Designing a nanobody against the copper-sensing repressor CsoR

Target, bacterial CsoR: MERDKEILVGFKKAKSHLEKVLKMVEDKEYCIDILQQNLAVVGLLKSANQKLLERHINSCFTNVMKGTNEKRKKEMIEEILTINKLSK

Starting nanobody, numbered sequentially rather than by an antibody scheme: QVQLVESGGGSVQPGGSLRLSCVVSGYTSGIKIMGWFRQVPGKGLEWVSGIFTELGIAYYADSVKGRFTISQDNAKNTVYLQMNSLKPEDTAMYYCAAIAPFEDSPYVQYYWGKGTQVTVSS

Folding the sequences together gives this model.
């Protein structure tokens, strides 16, 4: 529950901040300022992704670890590792 | 070959703390998870905690969440389990485990230590 609210807030912050970036582009603000603000959006999304991944690991993956489905364990481990690689 | 050596077990009273260590040696490049399992007398092997070593993300069984903390020191190839607020129910042989998902197998490979005894009693 508390983790889910934190994740949602993170995504909502990213959405709101991206709307500001769009306005800056429309208003022809200095490109470096726009880039800095967009990097902040990327950071907010990265943080939200990390928290979502942590929730996934601590819920669905822990349930798989309790059981004996070794093929499913490998599948989930590979999914988690792939997300981490794509996130840099 | 991968070798895991646990230490830090012992006897403690309820409410006490212990810190387990697991030193990993040998060929470790495929290992993606380090973790702890335990064997309570009269019961099967129970998963306790794990950590994705590259991500640094830890996860826990419900029975130990909030009381146990898994951590790692990659410079020393060591994984730790800090056990606080210990209960008699935590009495078990604790095994360090390494998990490696190999590309050409549909299953994971486990490597096990020999275990370290934790006894919680008054």
């Amino acid at each position: 529950m508390e983790r889910d609210k934190e994740i949602l807030v993170g995504f909502k912050k990213a959405k709101s901040h991206l709307e500001k970036v769009l306005k800056m582009v429309e208003d022809k603000e200095y490109c470096i300022d726009i880039l800095q603000q967009n990097l902040a959006v990327v950071g907010l999304l990265k943080s939200a992704n990390q928290k979502l991944l942590e929730r996934h690991i601590n819920s669905c993956f822990t349930n798989v670890m309790k059981g004996t489905n070794e093929k499913r364990k490998k599948e989930m481990i590979e999914e988690i590792l792939t997300i981490n690689k794509l996130s840099k | 070959q991968v070798q895991l050596v646990e230490s830090g077990g012992g006897s403690v009273q309820p409410g006490g703390s212990l810190r387990l260590s697991c030193v990993v040696s040998g060929y470790t490049s495929g290992i993606k998870i380090m973790g702890w399992f335990r064997q309570v007398p009269g019961k099967g092997l129970e998963w306790v905690s794990g950590i994705f070593t590259e991500l640094g993300i830890a996860y826990y069984a419900d029975s130990v969440k909030g009381r146990f903390t898994i951590s790692q020191d990659n410079a020393k190839n060591t994984v730790y389990l800090q056990m606080n607020s210990l209960k008699p129910e935590d009495t078990a042989m604790y095994y360090c485990a390494a998990i490696a998902p190999f590309e050409d197998s549909p299953y994971v490979q486990y490597y096990w230590g020999k275990g370290t005894q934790v006894t919680v009693s008054s």

All structures and changes in binding described here are computed, and none has been checked by experiment.

1. Problem: The starting design is the reference. Its Leu55 touches target Asn84, Ile57 meets target Leu53, Glu54 and Ile57, Tyr59 meets target Ile57 and Phe61, and Glu103 grazes target Lys74. What follows from leucine 55 to isoleucine, isoleucine 57 to valine, tyrosine 59 to asparagine and glutamate 103 to lysine? Solution: A large predicted loss, with no reliable docking. Shrinking CDR2 side chains may uncover a hydrophobic patch, though no edit is isolated.

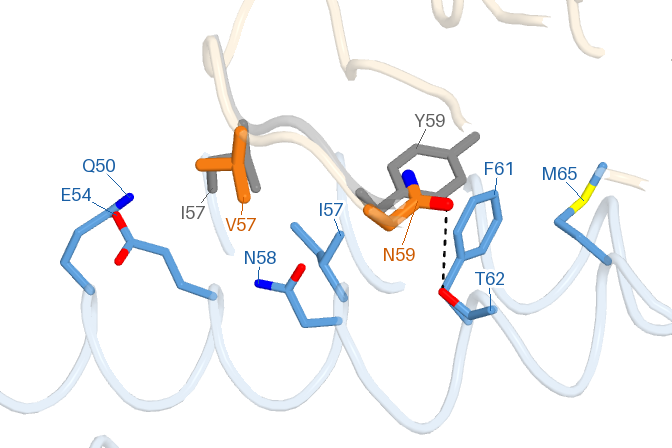
Tyrosine 59 to asparagine and isoleucine 57 to valine near target Ile57 and Phe61, with old side chains gray, new ones orange and target residues blue. Each close-up shows one of several predicted models, with close polar atoms joined by dashes; the discussion ignores those that don't recur across predictions.

2. Problem: Binder Ile57 lies against target Leu53, Glu54 and Ile57, and Ser105 makes a backbone hydrogen bond with target Lys74. How do isoleucine 57 to leucine and serine 105 to aspartate fare? Solution: Predicted affinity is lower. The bond survives, but Leu57 misses target Leu53, perhaps because its branching fits less well.

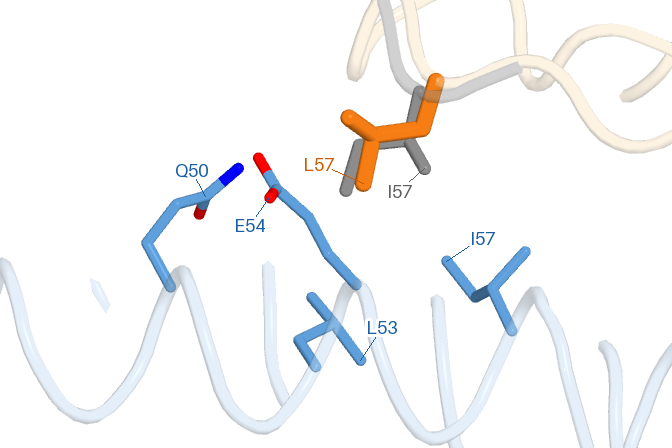
Isoleucine 57 to leucine beside target Leu53, Glu54 and Ile57.

3. Problem: With binder Leu55 against target Asn84 and Ser105 bonded to target Lys74, what do leucine 55 to valine and serine 105 to lysine do? Solution: They are expected to hurt. Both contacts persist and binder Pro106 gains a backbone bond to target Lys71, but Asp62 loses its salt bridge to target Lys66, and packing against target Met65 and Lys71 thins. Added positive charge may suit this lysine-rich surface poorly.

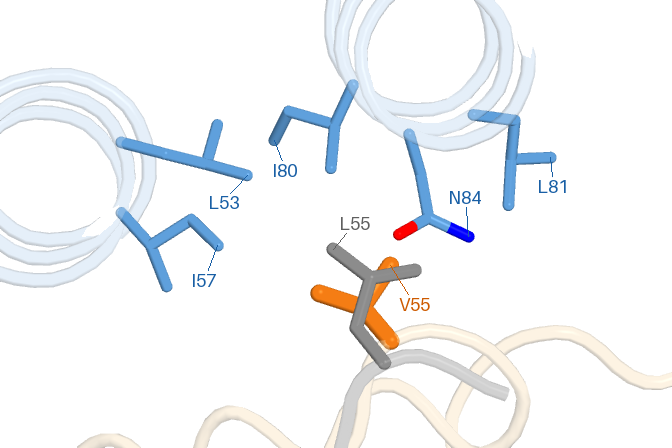
Leucine 55 to valine near target Ile80, Leu81 and Asn84.

4. Problem: Binder Leu55, Ile57 and Tyr59 cover target Asn84, Leu53, Ile57 and Phe61, while Ser105 bonds to target Lys74. What about leucine 55 to valine, isoleucine 57 to leucine, tyrosine 59 to asparagine and serine 105 to leucine? Solution: Predicted affinity is far lower, and the placement is uncertain. As in variant 1, losing the Tyr59 ring is a suspect.

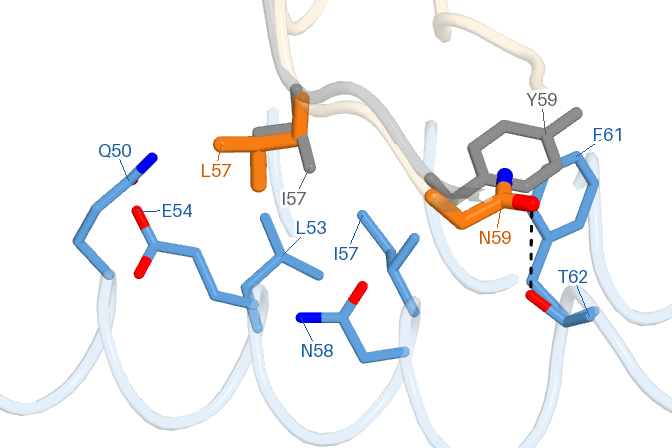
Isoleucine 57 to leucine and tyrosine 59 to asparagine near target Glu54, Ile57 and Phe61.

5. Problem: Binder Thr53 has no lasting contact, Pro101 touches target Lys74 and Ile77, and Glu103 grazes Lys74, to which Ser105 bonds. What comes of threonine 53 to isoleucine, proline 101 to valine, glutamate 103 to aspartate and serine 105 to tyrosine? Solution: A predicted gain, making this the reference. Val101 also reaches target Glu78, binder Lys32 meets target Ile77, and Val108 adds target Glu70 and Lys73. Closer CDR3 packing may outweigh the lost Asp62 salt bridge and Asp103 sitting near the like-charged target Glu78.

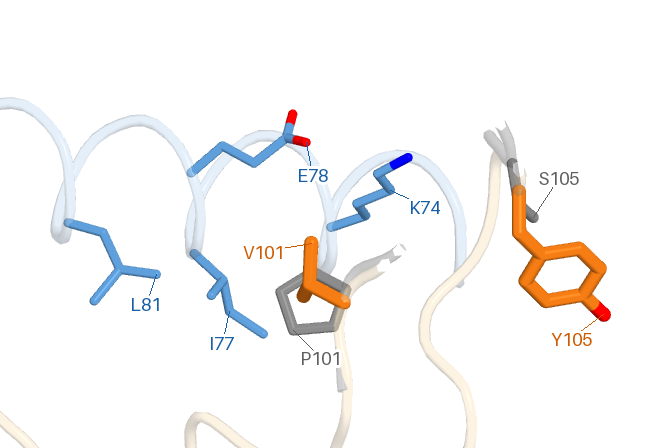
Proline 101 to valine and serine 105 to tyrosine beside target Lys74, Ile77 and Glu78.

6. Problem: Binder Tyr59 now covers target Ile57, Phe61 and Met65, and Tyr107 rests on target Glu70 and Lys71. What happens with tyrosine 59 to leucine and tyrosine 107 to asparagine? Solution: The pair is expected to hurt badly. Leu59 trades target Met65 for Asn58, and Asn107 loses target Lys71. Binder Ile99 picks up Met65, but Ala58 loses its backbone bond to target Asn58. Broad rings probably cover these surfaces better.

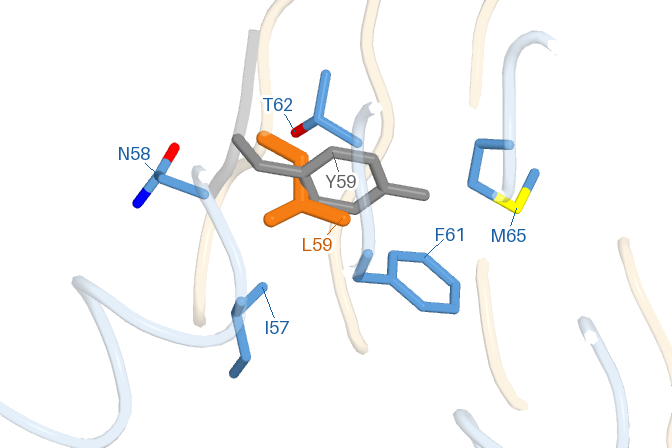
Tyrosine 59 to leucine near target Ile57, Asn58, Phe61 and Met65.

7. Problem: Binder Glu54 grazes target Leu81, Tyr59 covers the target Phe61 patch, Tyr105 bonds to target Lys74, and Pro106 brushes target Lys71 and Lys74. How do glutamate 54 to phenylalanine, tyrosine 59 to asparagine, tyrosine 105 to aspartate and proline 106 to arginine fare? Solution: The predicted loss is large, and no dependable complex emerges. A small polar residue at 59 again seems a poor match for the hydrophobic patch.

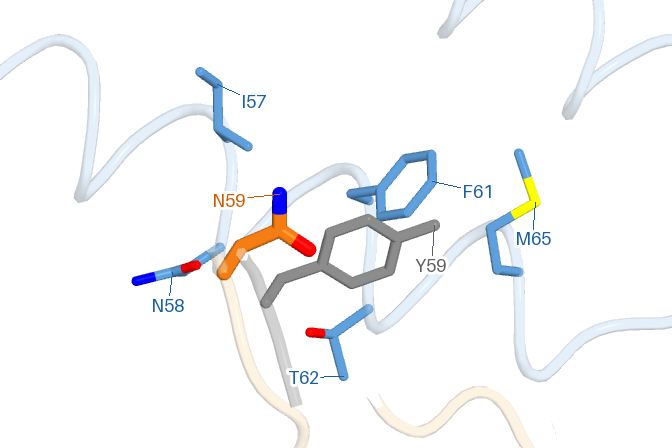
Tyrosine 59 to asparagine near target Ile57, Phe61 and Met65.

8. Problem: Binder Phe52 sits among target Ile57, Phe61, Ile77 and Ile80, Ile57 lies by target Leu53, Tyr107 rests on target Glu70 and Lys71, and Tyr110 hydrogen-bonds to target Glu70 and Lys73. What follows from phenylalanine 52 to tyrosine, isoleucine 57 to proline, tyrosine 107 to phenylalanine and tyrosine 110 to arginine? Solution: Predicted affinity falls steeply, with docking unresolved. A buried hydroxyl, a proline-distorted backbone or broken hydrogen bonds could each contribute.

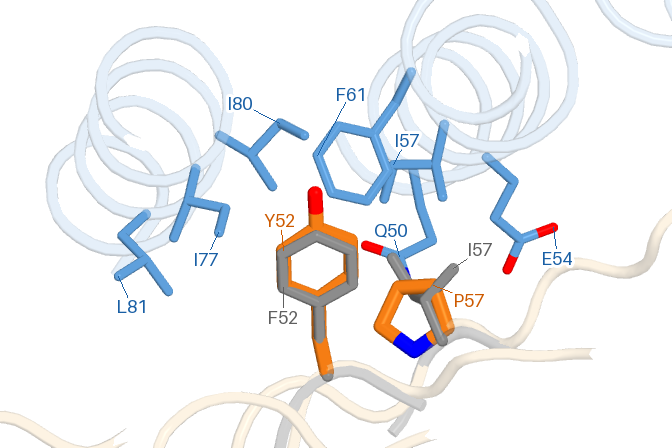
Phenylalanine 52 to tyrosine and isoleucine 57 to proline, overlaid on the reference pose near target Ile57, Phe61 and Ile80.

9. Problem: Binder Phe52 occupies that hydrophobic cluster, and Val101 touches target Lys74, Ile77 and Glu78. What do phenylalanine 52 to glutamine and valine 101 to leucine do? Solution: They are expected to hurt greatly, and the binder finds no clear position. Glutamine's amide would probably lack partners there, and leucine may crowd the helix.

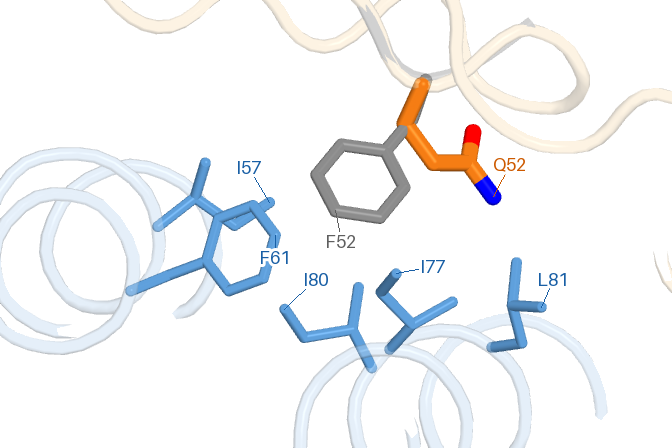
Phenylalanine 52 to glutamine, overlaid on the reference pose among target Ile57, Phe61, Ile77 and Ile80.

10. Problem: Binder Ile99 lightly touches target Met65 and Ile77, and Asp103 lies near target Glu78. What about isoleucine 99 to arginine and aspartate 103 to valine? Solution: A large predicted loss, without a trustworthy complex. Any relief of repulsion at 103 may be outweighed by placing arginine near hydrophobic residues and target Lys73 and Lys74.

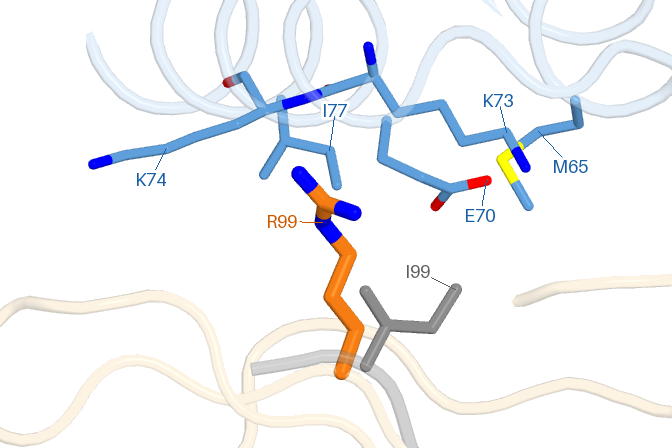
Isoleucine 99 to arginine, overlaid on the reference pose near target Met65, Lys73, Lys74 and Ile77.

11. Problem: Binder Phe52 contacts target Ile57, Phe61, Ile77 and Ile80, while Ile99 only skims target Met65 and Ile77. How do phenylalanine 52 to isoleucine and isoleucine 99 to tyrosine fare? Solution: Predicted affinity is higher, and this becomes the reference. Ile52 gives up only target Ile77, and Tyr99 settles against target Met65 as binder Trp47 shifts to target Lys66. Binder Glu54 gains target Leu81 and Leu55 takes over target Leu53, though the Ala58 backbone bond goes. Plausibly, 52 stays hydrophobic while the new ring fills spare room.

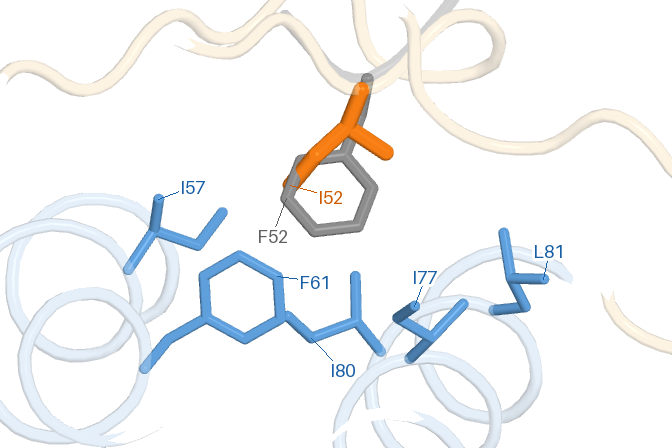
Phenylalanine 52 to isoleucine among target Ile57, Phe61, Ile77 and Ile80.

12. Problem: Binder Ser29 has no regular contact, Ile33 touches target Phe61 and Ile77, Ile52 touches target Ile57, Phe61 and Ile80, and Tyr105 bonds to target Lys74. What comes of serine 29 to aspartate, isoleucine 33 to valine, isoleucine 52 to valine and tyrosine 105 to serine? Solution: Predicted affinity is about unchanged, so the reference stays. Val33 loses target Phe61 and Val52 loses target Ile57, perhaps offset by a new backbone bond from binder Val108 to target Glu70. Ser105 keeps its bond.

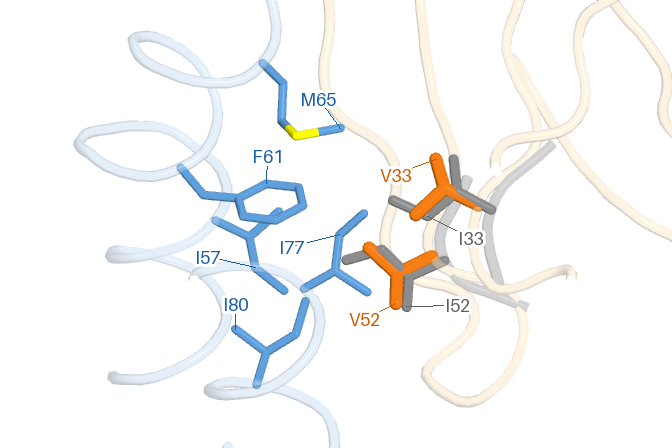
Isoleucine 52 to valine and isoleucine 33 to valine near target Ile57, Phe61 and Ile77.

13. Problem: Binder Leu55 touches target Leu53, Ile80 and Asn84, Val101 touches target Lys74, Ile77 and Glu78, Phe102 has a backbone bond with Lys74, and Val108 meets target Lys73 and Lys74. What follows from leucine 55 to methionine, valine 101 to tryptophan, phenylalanine 102 to tyrosine and valine 108 to threonine? Solution: A large predicted loss. Met55 adds target Leu81 and Tyr99 gains contacts, but Tyr102 disengages, Thr108 loses target Lys73, and CDR1 slips off target Phe61 and Leu81. Bulky Trp101 keeps its partners yet may displace its neighbours.

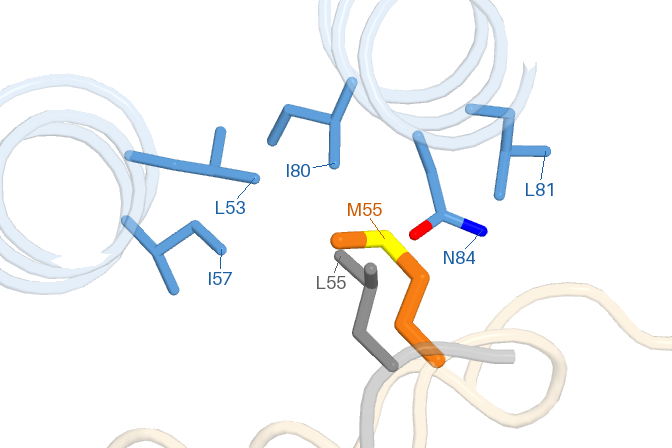
Leucine 55 to methionine beside target Leu53, Ile80, Leu81 and Asn84.

14. Problem: Binder Tyr99 rests on target Met65, and Tyr110 hydrogen-bonds to target Glu70 and Lys73. What do tyrosine 99 to asparagine and tyrosine 110 to leucine do? Solution: Predicted affinity is much lower, with no settled binding mode. Asparagine likely covers methionine poorly, and leucine's side chain cannot hydrogen-bond.

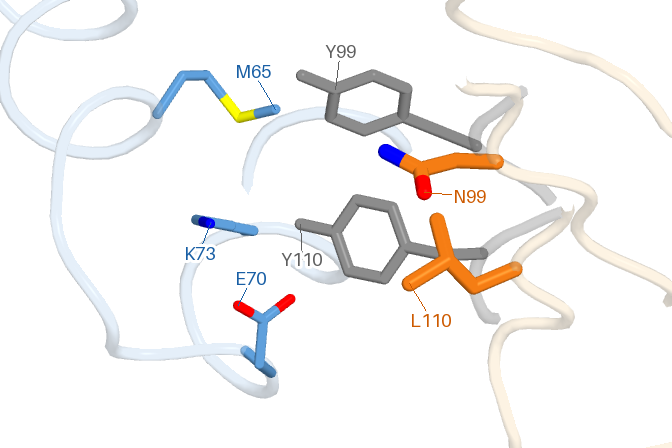
Tyrosine 110 to leucine and tyrosine 99 to asparagine, overlaid on the reference pose near target Met65, Glu70 and Lys73.

15. Problem: Binder Leu55 lies by target Leu53, Ile80 and Asn84, while Tyr107, Val108 and Tyr110 grip target Glu70, Lys71, Lys73 and Lys74. What about leucine 55 to methionine, tyrosine 107 to methionine, valine 108 to histidine and tyrosine 110 to glutamine? Solution: They are expected to hurt substantially, leaving the docking in doubt. Glutamine can hydrogen-bond but may lack tyrosine's reach and packing surface.

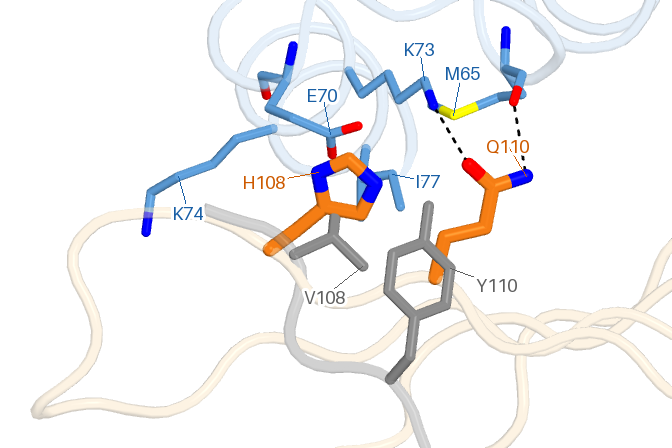
Valine 108 to histidine and tyrosine 110 to glutamine near target Glu70, Lys73 and Lys74.

16. Problem: Binder Pro106 brushes target Glu70, Lys71 and Lys74, and Tyr110 bonds to target Glu70 and Lys73. How do proline 106 to serine and tyrosine 110 to phenylalanine fare? Solution: The predicted loss is large, and no convincing complex forms. Phenylalanine keeps the ring, which points to the missing hydroxyl, although losing proline could also loosen the loop.

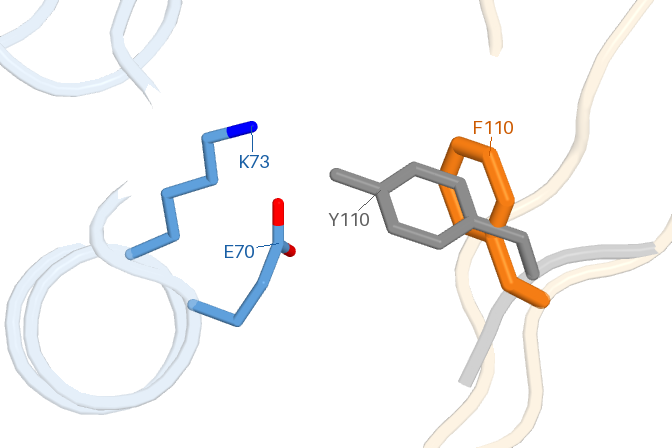
Tyrosine 110 to phenylalanine, overlaid on the reference pose beside target Glu70 and Lys73.

17. Problem: Binder Met34 and Gly56 make no lasting contact, Leu55 touches target Leu53, Ile80 and Asn84, and Phe102 bonds to target Lys74. What comes of methionine 34 to lysine, leucine 55 to isoleucine, glycine 56 to asparagine and phenylalanine 102 to tyrosine? Solution: A predicted gain, and a new reference. Tyr102 keeps the backbone bond, Ile55 retains only target Asn84, and Lys34 and Asn56 stay off the target. These contacts do not explain the improvement.

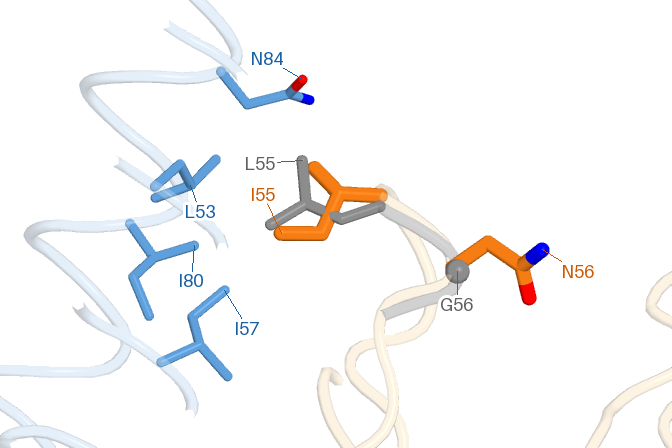
Leucine 55 to isoleucine and glycine 56 to asparagine near target Leu53, Ile80 and Asn84.

18. Problem: Binder Ile33 and Ile52 flank target Phe61, Tyr99 covers target Met65, and Tyr107 rests on target Glu70 and Lys71. What follows from isoleucine 33 to valine, isoleucine 52 to valine, tyrosine 99 to isoleucine and tyrosine 107 to aspartate? Solution: Predicted affinity is lower. Val33 loses target Phe61, Val52 keeps only Phe61, and Ile99 merely skims Met65. Asp107 bonds to the target Lys71 backbone and Ile55 packs more widely, apparently without compensating. The same valines appeared in the neutral variant 12, so the lost tyrosines are likelier causes.

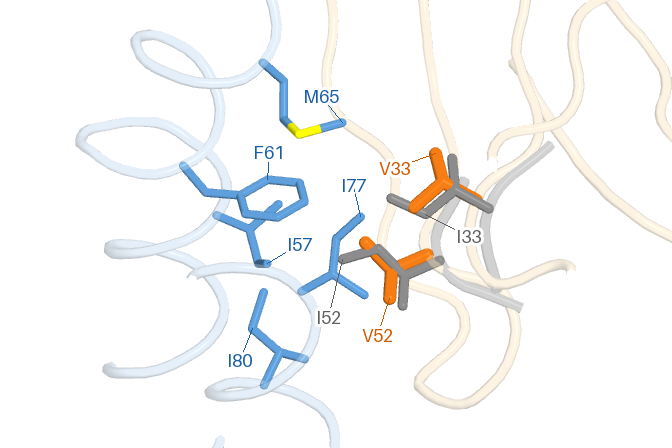
Isoleucine 52 to valine and isoleucine 33 to valine near target Phe61, Ile77 and Ile80.

The best design is variant 17, which also carries the edits of variants 5 and 11. Its predicted affinity is far higher than the starting design's, with moderate confidence in the modelled interface.

Final nanobody: QVQLVESGGGSVQPGGSLRLSCVVSGYTSGIKIKGWFRQVPGKGLEWVSGIIIEINIAYYADSVKGRFTISQDNAKNTVYLQMNSLKPEDTAMYYCAAYAVYDDYPYVQYYWGKGTQVTVSS

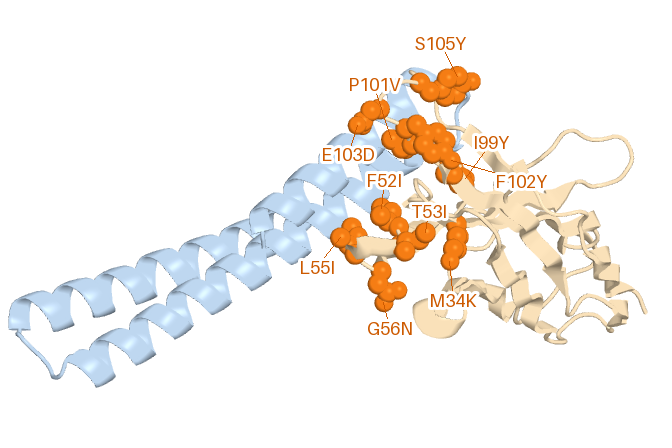
The final complex, with the target pale blue, the binder pale orange and side chains that differ from the start as orange spheres.

The predictions favor a binder that covers the target's hydrophobic patch of Ile57, Phe61, Met65, Ile77 and Ile80, using branched hydrophobic side chains at binder positions 33, 52 and 57 and tyrosines at 59 and 99. At the target's charged stretch from Glu70 to Glu78, they favor binder Tyr110 bonding to Glu70 and Lys73, Tyr107 lying alongside, and compact valines at 101 and 108. Binder positions 102 and 105 make backbone bonds with target Lys74, and the bond at 105 tolerates varied side chains.

The predictions argue against replacing binder Tyr59 or Tyr110, putting polar side chains at 52, arginine or asparagine at 99, or extra bulk at 101. Every variant combines several edits, so these preferences are inferred from patterns rather than from isolated changes.